ArsD, from Bacteroidales, is annotated as a transcriptional repressor of the arsenical resistance operon. The site considered here combined several loops with short helical stretches and a little of a strand, presenting hydrophobic side chains among polar groups and exposed backbone.

Target sequence: MTQKITVFELGGCCATSLMNPEVQNEQEKINQYALVLKDKGIDLMRVNVAMKPSMLLQIPGMNEYLDTNGMNTFPITVLDGKIVKDKSYPTKVEISQWSGIEL

The starting binder, a helical protein of 88 residues: SEEEELEEVEREVRRRVGPDVPITPSMMEYAYIAYFYFRAIAKGNSEEYSKYAKELEEILEKASEEELKIYEKIFLIVKDFFPEREEN

Predicted complex (target, then binder):
């Protein structure tokens, strides 16, 4: 069974304008986990909303979620079309639990 | 007013993108649409920001790889006009 995990970011693909090394570290961790999960047939990706603003809106319930919670919700993690986390990057443990793959 | 805010968006884009970078009419159009996109999100108007999201992507589809870097910078500049909500 293939799972898809998408982490939506509000900008920052080429350089985080926040200049936050903690954010850069989290992004690199996600990139590393994605390589491992790809070997297992699981798609983990980061989506830059600045480049693909319409992809965010394809997630069921996202419109209502943003209406309710505003823009201070990013990064938003979506597992197989369902919002499962906001306001921080998913951790190694969370991704392992969601995917069933030990990272 | 809306027109005054768009003038401020234009000034800030020109300032932050820099004098070295030629800002095309499409880049300024992108900035204005991004303003409306973020305003629609801040108002909770999902139909409106879906429309603006499509318009933004139509501009990006025509952009060169170098122009995309400028568009991303513009997106983030315009986002700063809409500060985060207060903590609940």
């Amino acid at each position: 069974m293939t799972q898809k995990i998408t982490v939506f970011e509000l900008g920052g693909c080429c350089a985080t304008s926040l200049m936050n090394p903690e954010v850069q570290n989290e992004q690199e961790k996600i990139n590393q986990y994605a390589l491992v999960l790809k070997d297992k047939g699981i798609d983990l990706m980061r989506v830059n909303v600045a480049m693909k603003p319409s992809m965010l809106l394809q997630i069921p319930g996202m419109n209502e979620y943003l209406d309710t919670n505003g823009m201070n919700t990013f990064p938003i993690t979506v597992l197989d079309g369902k919002i499962v986390k906001d306001k921080s990057y998913p951790t190694k443990v969370e991704i392992s639990q969601w995917s069933g793959i030990e990272l | 007013s809306e027109e005054e805010e768009l003038e401020e968006v234009e000034r800030e884009v020109r300032r932050r993108v820099g004098p070295d970078v030629p800002i095309t009419p499409s880049m300024m159009e992108y900035a204005y649409i991004a303003y409306f996109y973020f305003r629609a999100i801040a108002k909770g108007n999902s139909e409106e920001y879906s429309k603006y999201a499509k318009e933004l992507e139509e501009i990006l589809e025509k952009a060169s790889e170098e122009e995309l870097k400028i568009y991303e910078k513009i997106f983030l500049i315009v986002k700063d006009f809409f500060p985060e909500r207060e903590e609940n």

All structures and binding outcomes were computed predictions, not measurements. Each design was made from the running best, initially the starting binder. Residues belong to the binder unless assigned to the target, ArsD.

## Design 1

Leu76→Gln, in helix 4, was predicted to impair binding. Leucine had grazed the target's Leu10, Gly11 and Gly12, whereas glutamine reached only Leu10 and Gly11. Elsewhere, Leu56 lost its packing against target Pro53. A polar amide probably suited this spot less well because it gained no hydrogen bond to the target.

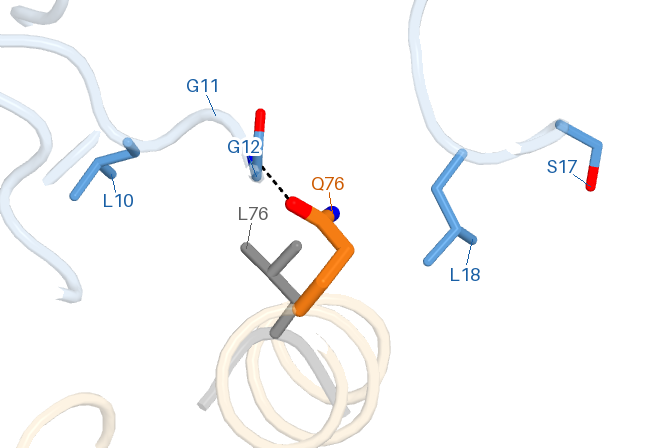
Leu76→Gln beside target Leu10, Gly11 and Gly12, with the old side chain gray, the new one orange and target residues blue. Throughout, dashed lines are the polar contacts of just the one model drawn; only those that persist from model to model count as bonds in the text.

## Design 2

Tyr49→Phe/Ser50→Phe/Ala53→Met/Leu68→Glu, in helices 3 and 4, scored below the starting binder. The complex could not be modelled reliably, leaving the new contacts unknown. Ala53 had fitted against ArsD Pro53 and Ser54, and Leu68 against its Met51. Crowding at position 53 or a charge beside the target methionine may have been costly, but no replacement could be singled out.

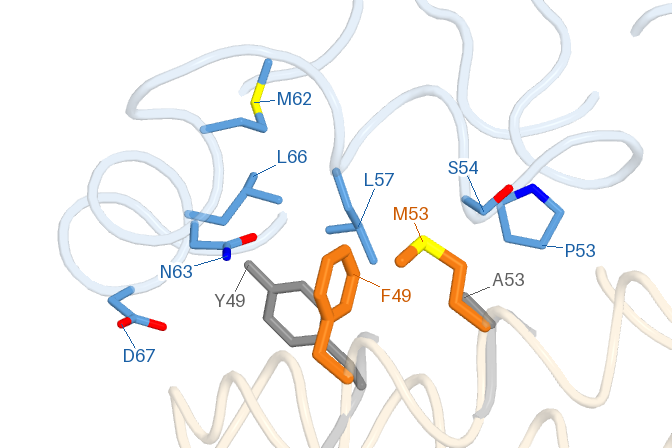
Tyr49→Phe and Ala53→Met laid onto the earlier pose, near target Pro53, Ser54, Leu57 and Asn63.

## Design 3

Phe38→Leu/Glu84→Leu, in helices 2 and 4, left predicted affinity about the same and was not kept. Phe38 had lightly touched target Leu10, while Leu38 rested against target Met71. Either side chain at position 84 packed against target Asn72, suggesting that this contact did not need a charge.

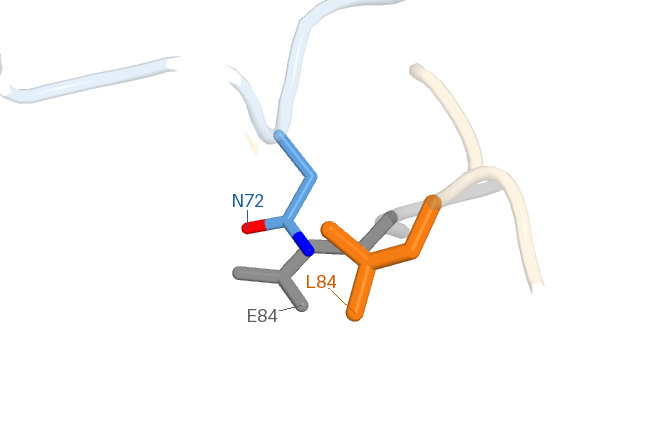
Glu84→Leu beside target Asn72.

## Design 4

With Phe75→Leu/Arg85→Met, both in helix 4, predicted affinity was far lower, and no dependable binding geometry emerged. Phe75 had covered ArsD Leu10, Val49 and Ala50, whereas Arg85 had only skimmed the target. Loss of the broad aromatic face was therefore the likelier cause, although the pair was not separated.

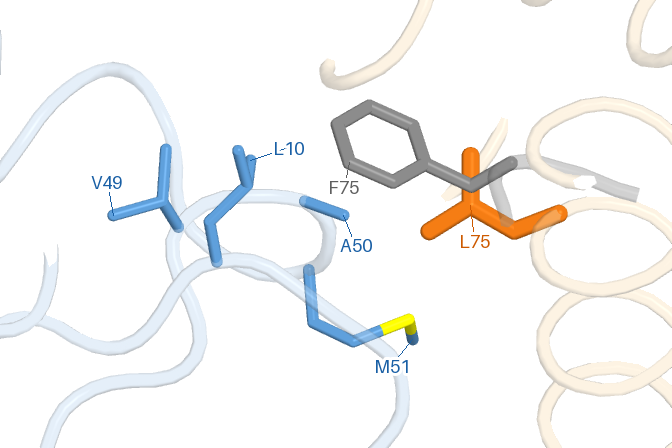
Phe75→Leu among target Leu10, Val49, Ala50 and Met51.

## Design 5

Phe38→Tyr/Lys79→Gly/Glu84→Leu/Arg85→Phe scored about level with the starting binder, which remained the running best. Tyr38 lay against target Met71, but the new helix 4 residues made no lasting contact, giving up packing against target Leu10 and Asn72. Gain and loss may have cancelled.

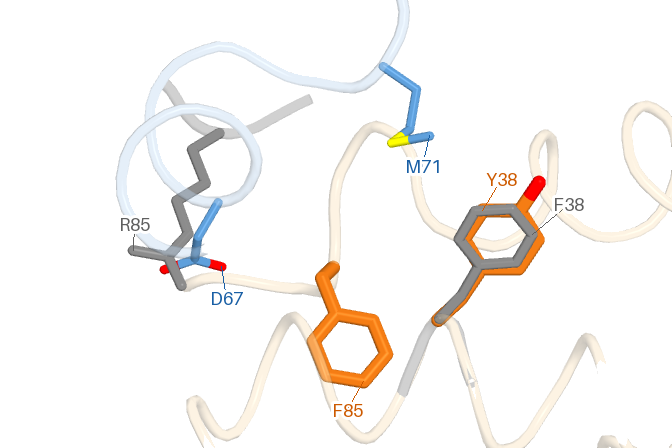
Arg85→Phe and Phe38→Tyr near target Asp67 and Met71, with the old binder laid onto the new pose.

## Design 6

Glu57→Trp, in helix 3, gave a far poorer predicted binder. Glutamate had packed against ArsD Pro53 and Ser54 and hydrogen-bonded to both the backbone and the side chain of that serine. A bulky indole cannot accept hydrogen bonds as a carboxylate does, which plausibly explains why this design could not be placed on the target with confidence.

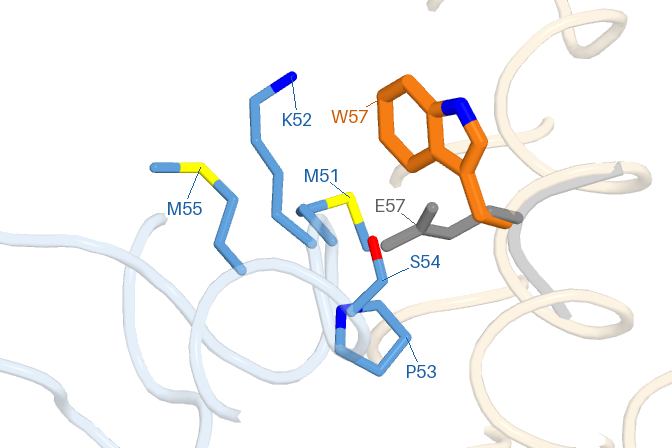
Glu57→Trp laid onto the earlier pose, beside target Lys52, Pro53 and Ser54.

## Design 7

Pro83→Ile, in helix 4, was predicted to improve binding and became the running best. Proline had made no persistent contact, whereas isoleucine packed against Met71 in an ArsD loop. Ile41 gave up its contact with that methionine, and Tyr37 gained one with target Leu57. The branched hydrocarbon probably complemented the flexible, nonpolar methionine, and removing proline may also have steadied the helix.

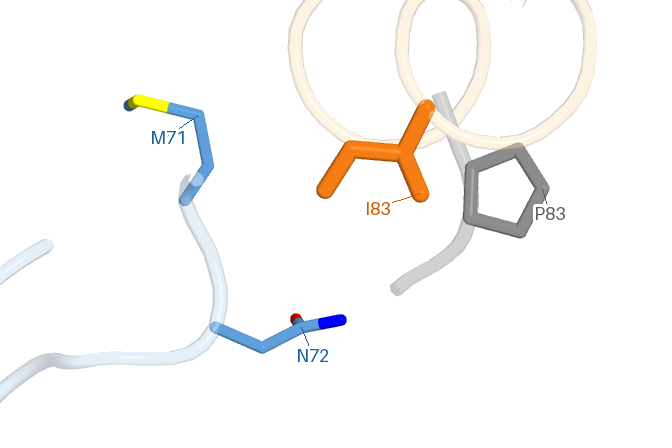
Pro83→Ile beside target Met71 and Asn72.

## Design 8

Gly44→Glu/Leu56→Ala/Glu57→Ser/Phe75→Tyr, spanning a loop and helices 3 and 4, scored far below the running best. Its placement was uncertain. The replacements shortened the side chains that had met target Pro53 and Ser54, and added a hydroxyl to the ring facing target Val49 and Ala50. Lost packing, lost hydrogen bonds or a buried polar group could each have contributed.

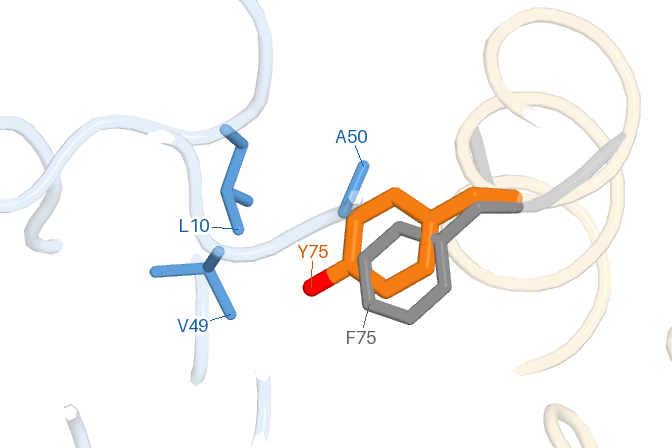
Phe75→Tyr laid onto the earlier pose, near target Leu10, Val49 and Ala50.

## Design 9

Ala53→Glu/Leu56→Tyr/Glu57→Arg/Leu68→Tyr was predicted to impair binding severely, and yielded no trustworthy model of the complex. The helix 3 side chains that had surrounded ArsD Pro53 all grew, and the one bonded to its Ser54 reversed charge. This closely fitted region probably could not absorb so much change.

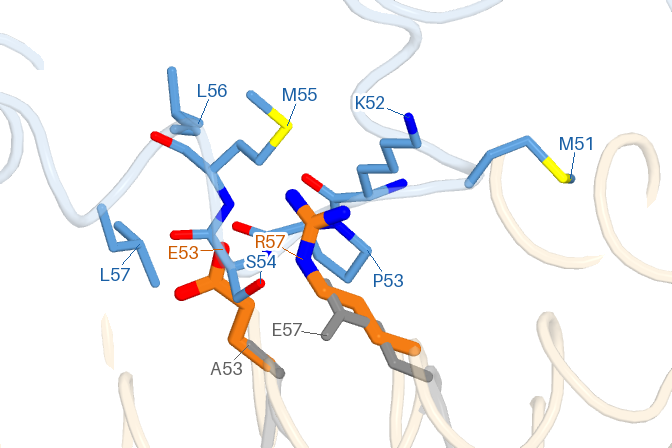
Glu57→Arg and Ala53→Glu laid onto the earlier pose, near target Lys52, Pro53 and Ser54.

## Design 10

Predicted affinity was higher with Tyr49→Ala, in helix 3, and the replacement was carried forward. Tyrosine had packed against target Leu57 and Asn63 and hydrogen-bonded to the latter. Alanine only brushed them, but Ser46 now bonded to that asparagine. The ring's own contacts appeared dispensable, and removing it may have let its neighbours settle more favorably.

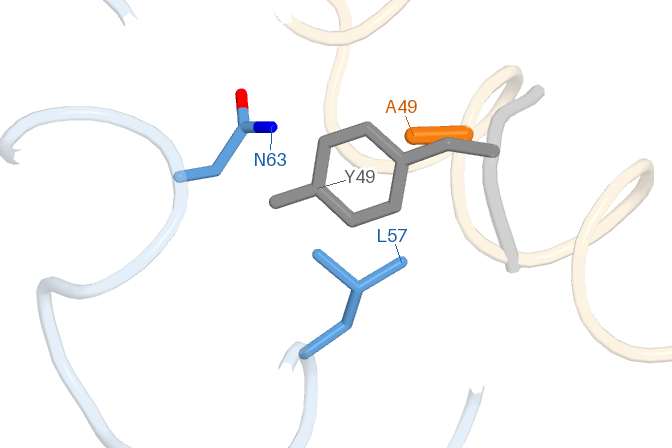
Tyr49→Ala beside target Leu57 and Asn63.

## Design 11

Ser50→Lys/Lys79→Ala, in helices 3 and 4, produced a better predicted binder and the next running best. Lys50 lay against ArsD Leu57, which serine had scarcely reached, presumably using its long aliphatic stem. Ala79 retained only a glancing contact with target Leu10.

Elsewhere, the Ile41 backbone took over from Ser46 in bonding to target Asn63, while Glu86 packed against target Gly70 and hydrogen-bonded to the backbone of target Met71. The gain could not be assigned to either replacement alone.

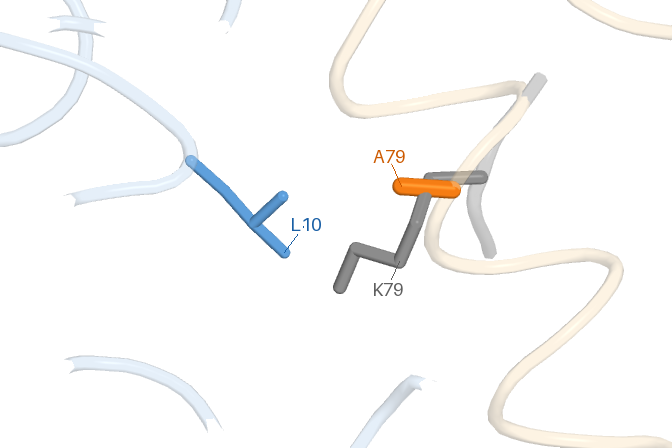
Lys79→Ala beside target Leu10.

## Design 12

Ala79→Val made no appreciable difference to predicted affinity and was set aside. Valine sat more firmly against target Leu10 and also reached target Met71, but Glu86 lost its new packing and hydrogen bond. One contact along helix 4 seems to have been traded for another.

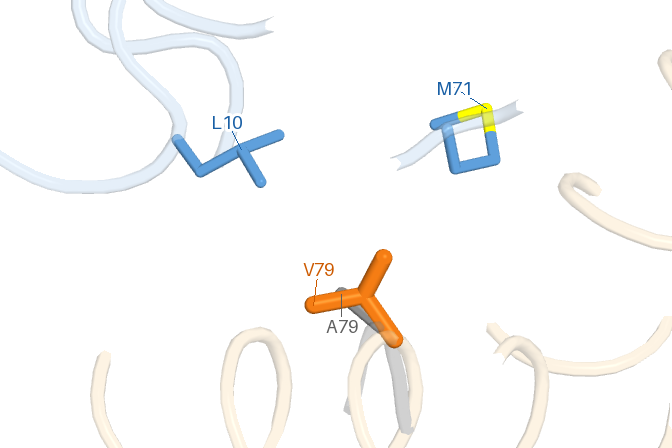
Ala79→Val near target Leu10 and Met71.

## Design 13

Met27→Tyr/Glu48→Leu/Leu56→Met/Arg85→Leu, spread over helices 2 to 4, scored above the running best and succeeded it. Only position 56 consistently touched ArsD, with methionine resting on its Pro53 as leucine had done. The more flexible chain may have fitted the proline ring better, but the contacts did not explain the gain or identify its source.

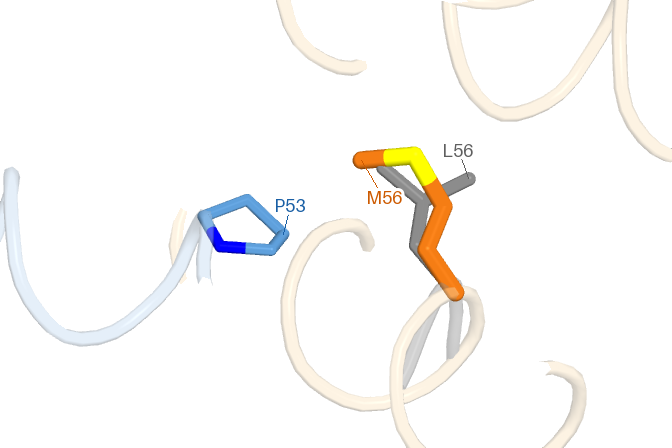
Leu56→Met beside target Pro53.

## Design 14

Val21→Ala/Phe38→Ala/Ile41→Leu/Glu86→Met had lower predicted affinity than the running best. In helix 2, Ala38 hardly reached target Met71, against which Phe38 had by now settled. Leu41 kept hydrophobic contacts but lacked the backbone hydrogen bond to target Asn63. Met86 lost glutamate's hold on target Gly70 and Met71, while loop position 21 stayed out of the interface. Several losses may have added up.

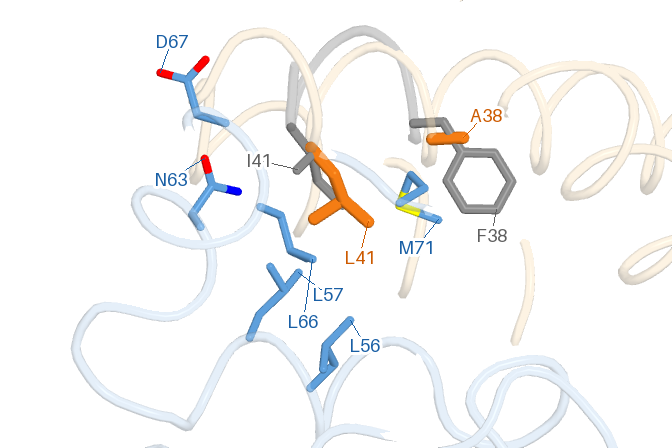
Ile41→Leu and Phe38→Ala near target Leu57, Asn63, Leu66 and Met71.

## Design 15

Ala53→Ser/Glu72→Trp/Phe75→Ile/Asp80→Tyr was a far poorer predicted binder, with no reliably defined pose. In helix 4, Glu72 had hydrogen-bonded to the target's Asn48 and Gly12 backbone while packing against its Cys13 and Met51. Tryptophan was unlikely to reproduce that arrangement, although the simultaneous loss of the Phe75 ring, or the other replacements, could also have mattered.

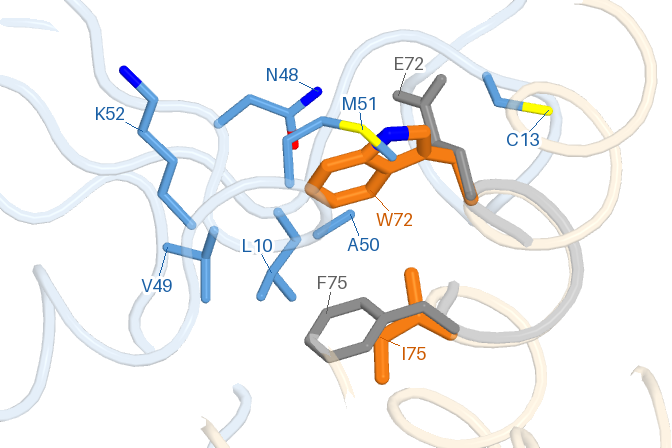
Glu72→Trp and Phe75→Ile laid onto the earlier pose, near target Cys13, Asn48, Val49, Ala50 and Met51.

## Design 16

With Ile77→Leu, predicted binding was essentially unchanged, and isoleucine was retained. Neither side chain at this helix 4 position made a stable contact with ArsD, consistent with a conservative exchange outside the interface.

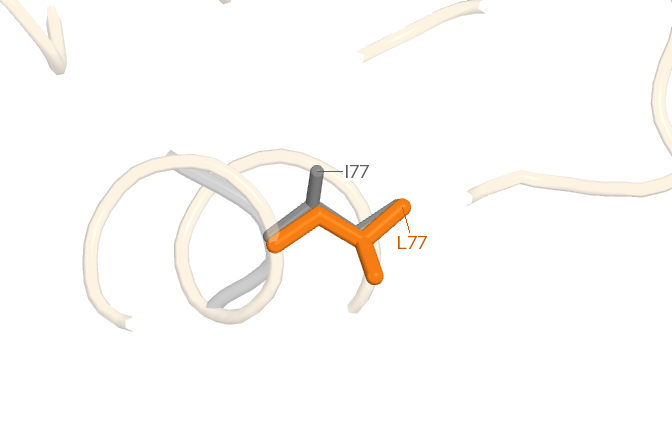
Ile77→Leu, with no target residue near enough to be drawn.

## Design 17

Tyr37→Glu/Leu60→Val, in helices 2 and 3, was predicted to impair binding. Tyrosine had covered target Pro53 and Leu57 and hydrogen-bonded to the proline's backbone. Glutamate only grazed these residues, while Val60 preserved leucine's contact with target Met51. Position 37 was thus the likelier cause, since a carboxylate offers neither a nonpolar face nor a donor for a backbone carbonyl.

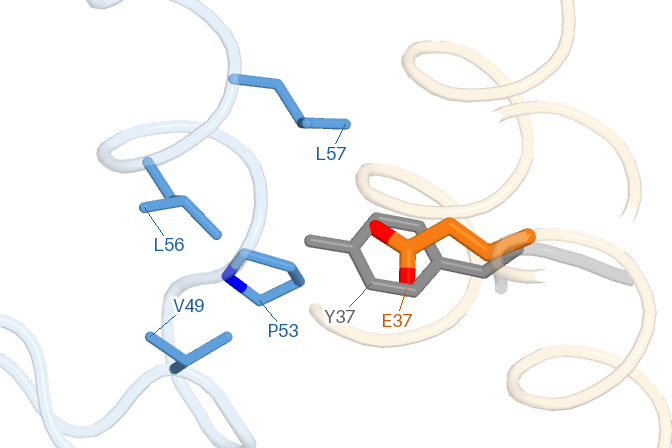
Tyr37→Glu near target Val49, Pro53, Leu56 and Leu57.

## The resulting interface

Design 13 was the best overall, with predicted affinity far higher than at the start and a confidently modelled interface. It carried Met27→Tyr/Glu48→Leu/Tyr49→Ala/Ser50→Lys/Leu56→Met/Lys79→Ala/Pro83→Ile/Arg85→Leu.

Final sequence: SEEEELEEVEREVRRRVGPDVPITPSYMEYAYIAYFYFRAIAKGNSELAKKYAKEMEEILEKASEEELKIYEKIFLIVADFFIELEEN

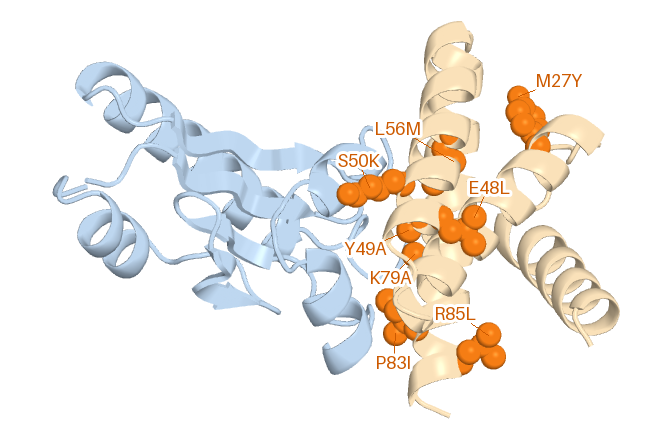
The final complex, with ArsD pale blue, the binder pale orange and side chains differing from the start as orange spheres.

Around ArsD Pro53 and Ser54, the predictions favored a close fit: an aromatic hydrogen-bond donor at binder position 37, a small residue at 53, leucine or methionine at 56, and glutamate at 57 to engage the serine. Beside target Leu57 and Asn63, they preferred alanine to tyrosine at 49, with Ile41 and Lys50 supplying packing.

Along helix 4, the favored designs kept Glu72 bonded to target Gly12 and Asn48, Phe75 over target Val49 and Ala50, and nonpolar Leu76 beside target Leu10. They surrounded target Met71 with hydrophobic Phe38, Phe82 and Ile83, while Glu86 held its backbone. Positions 77, 79 and 84 appeared more tolerant.

Single replacements supported the preferences at 49, 57, 76 and 83, whereas the others rested on contacts and combined changes. On that evidence, the predictions argued against crowding target Pro53, exchanging the hydrogen-bonding glutamates for bulky or nonpolar residues, and putting polar groups where the binder met nonpolar surface.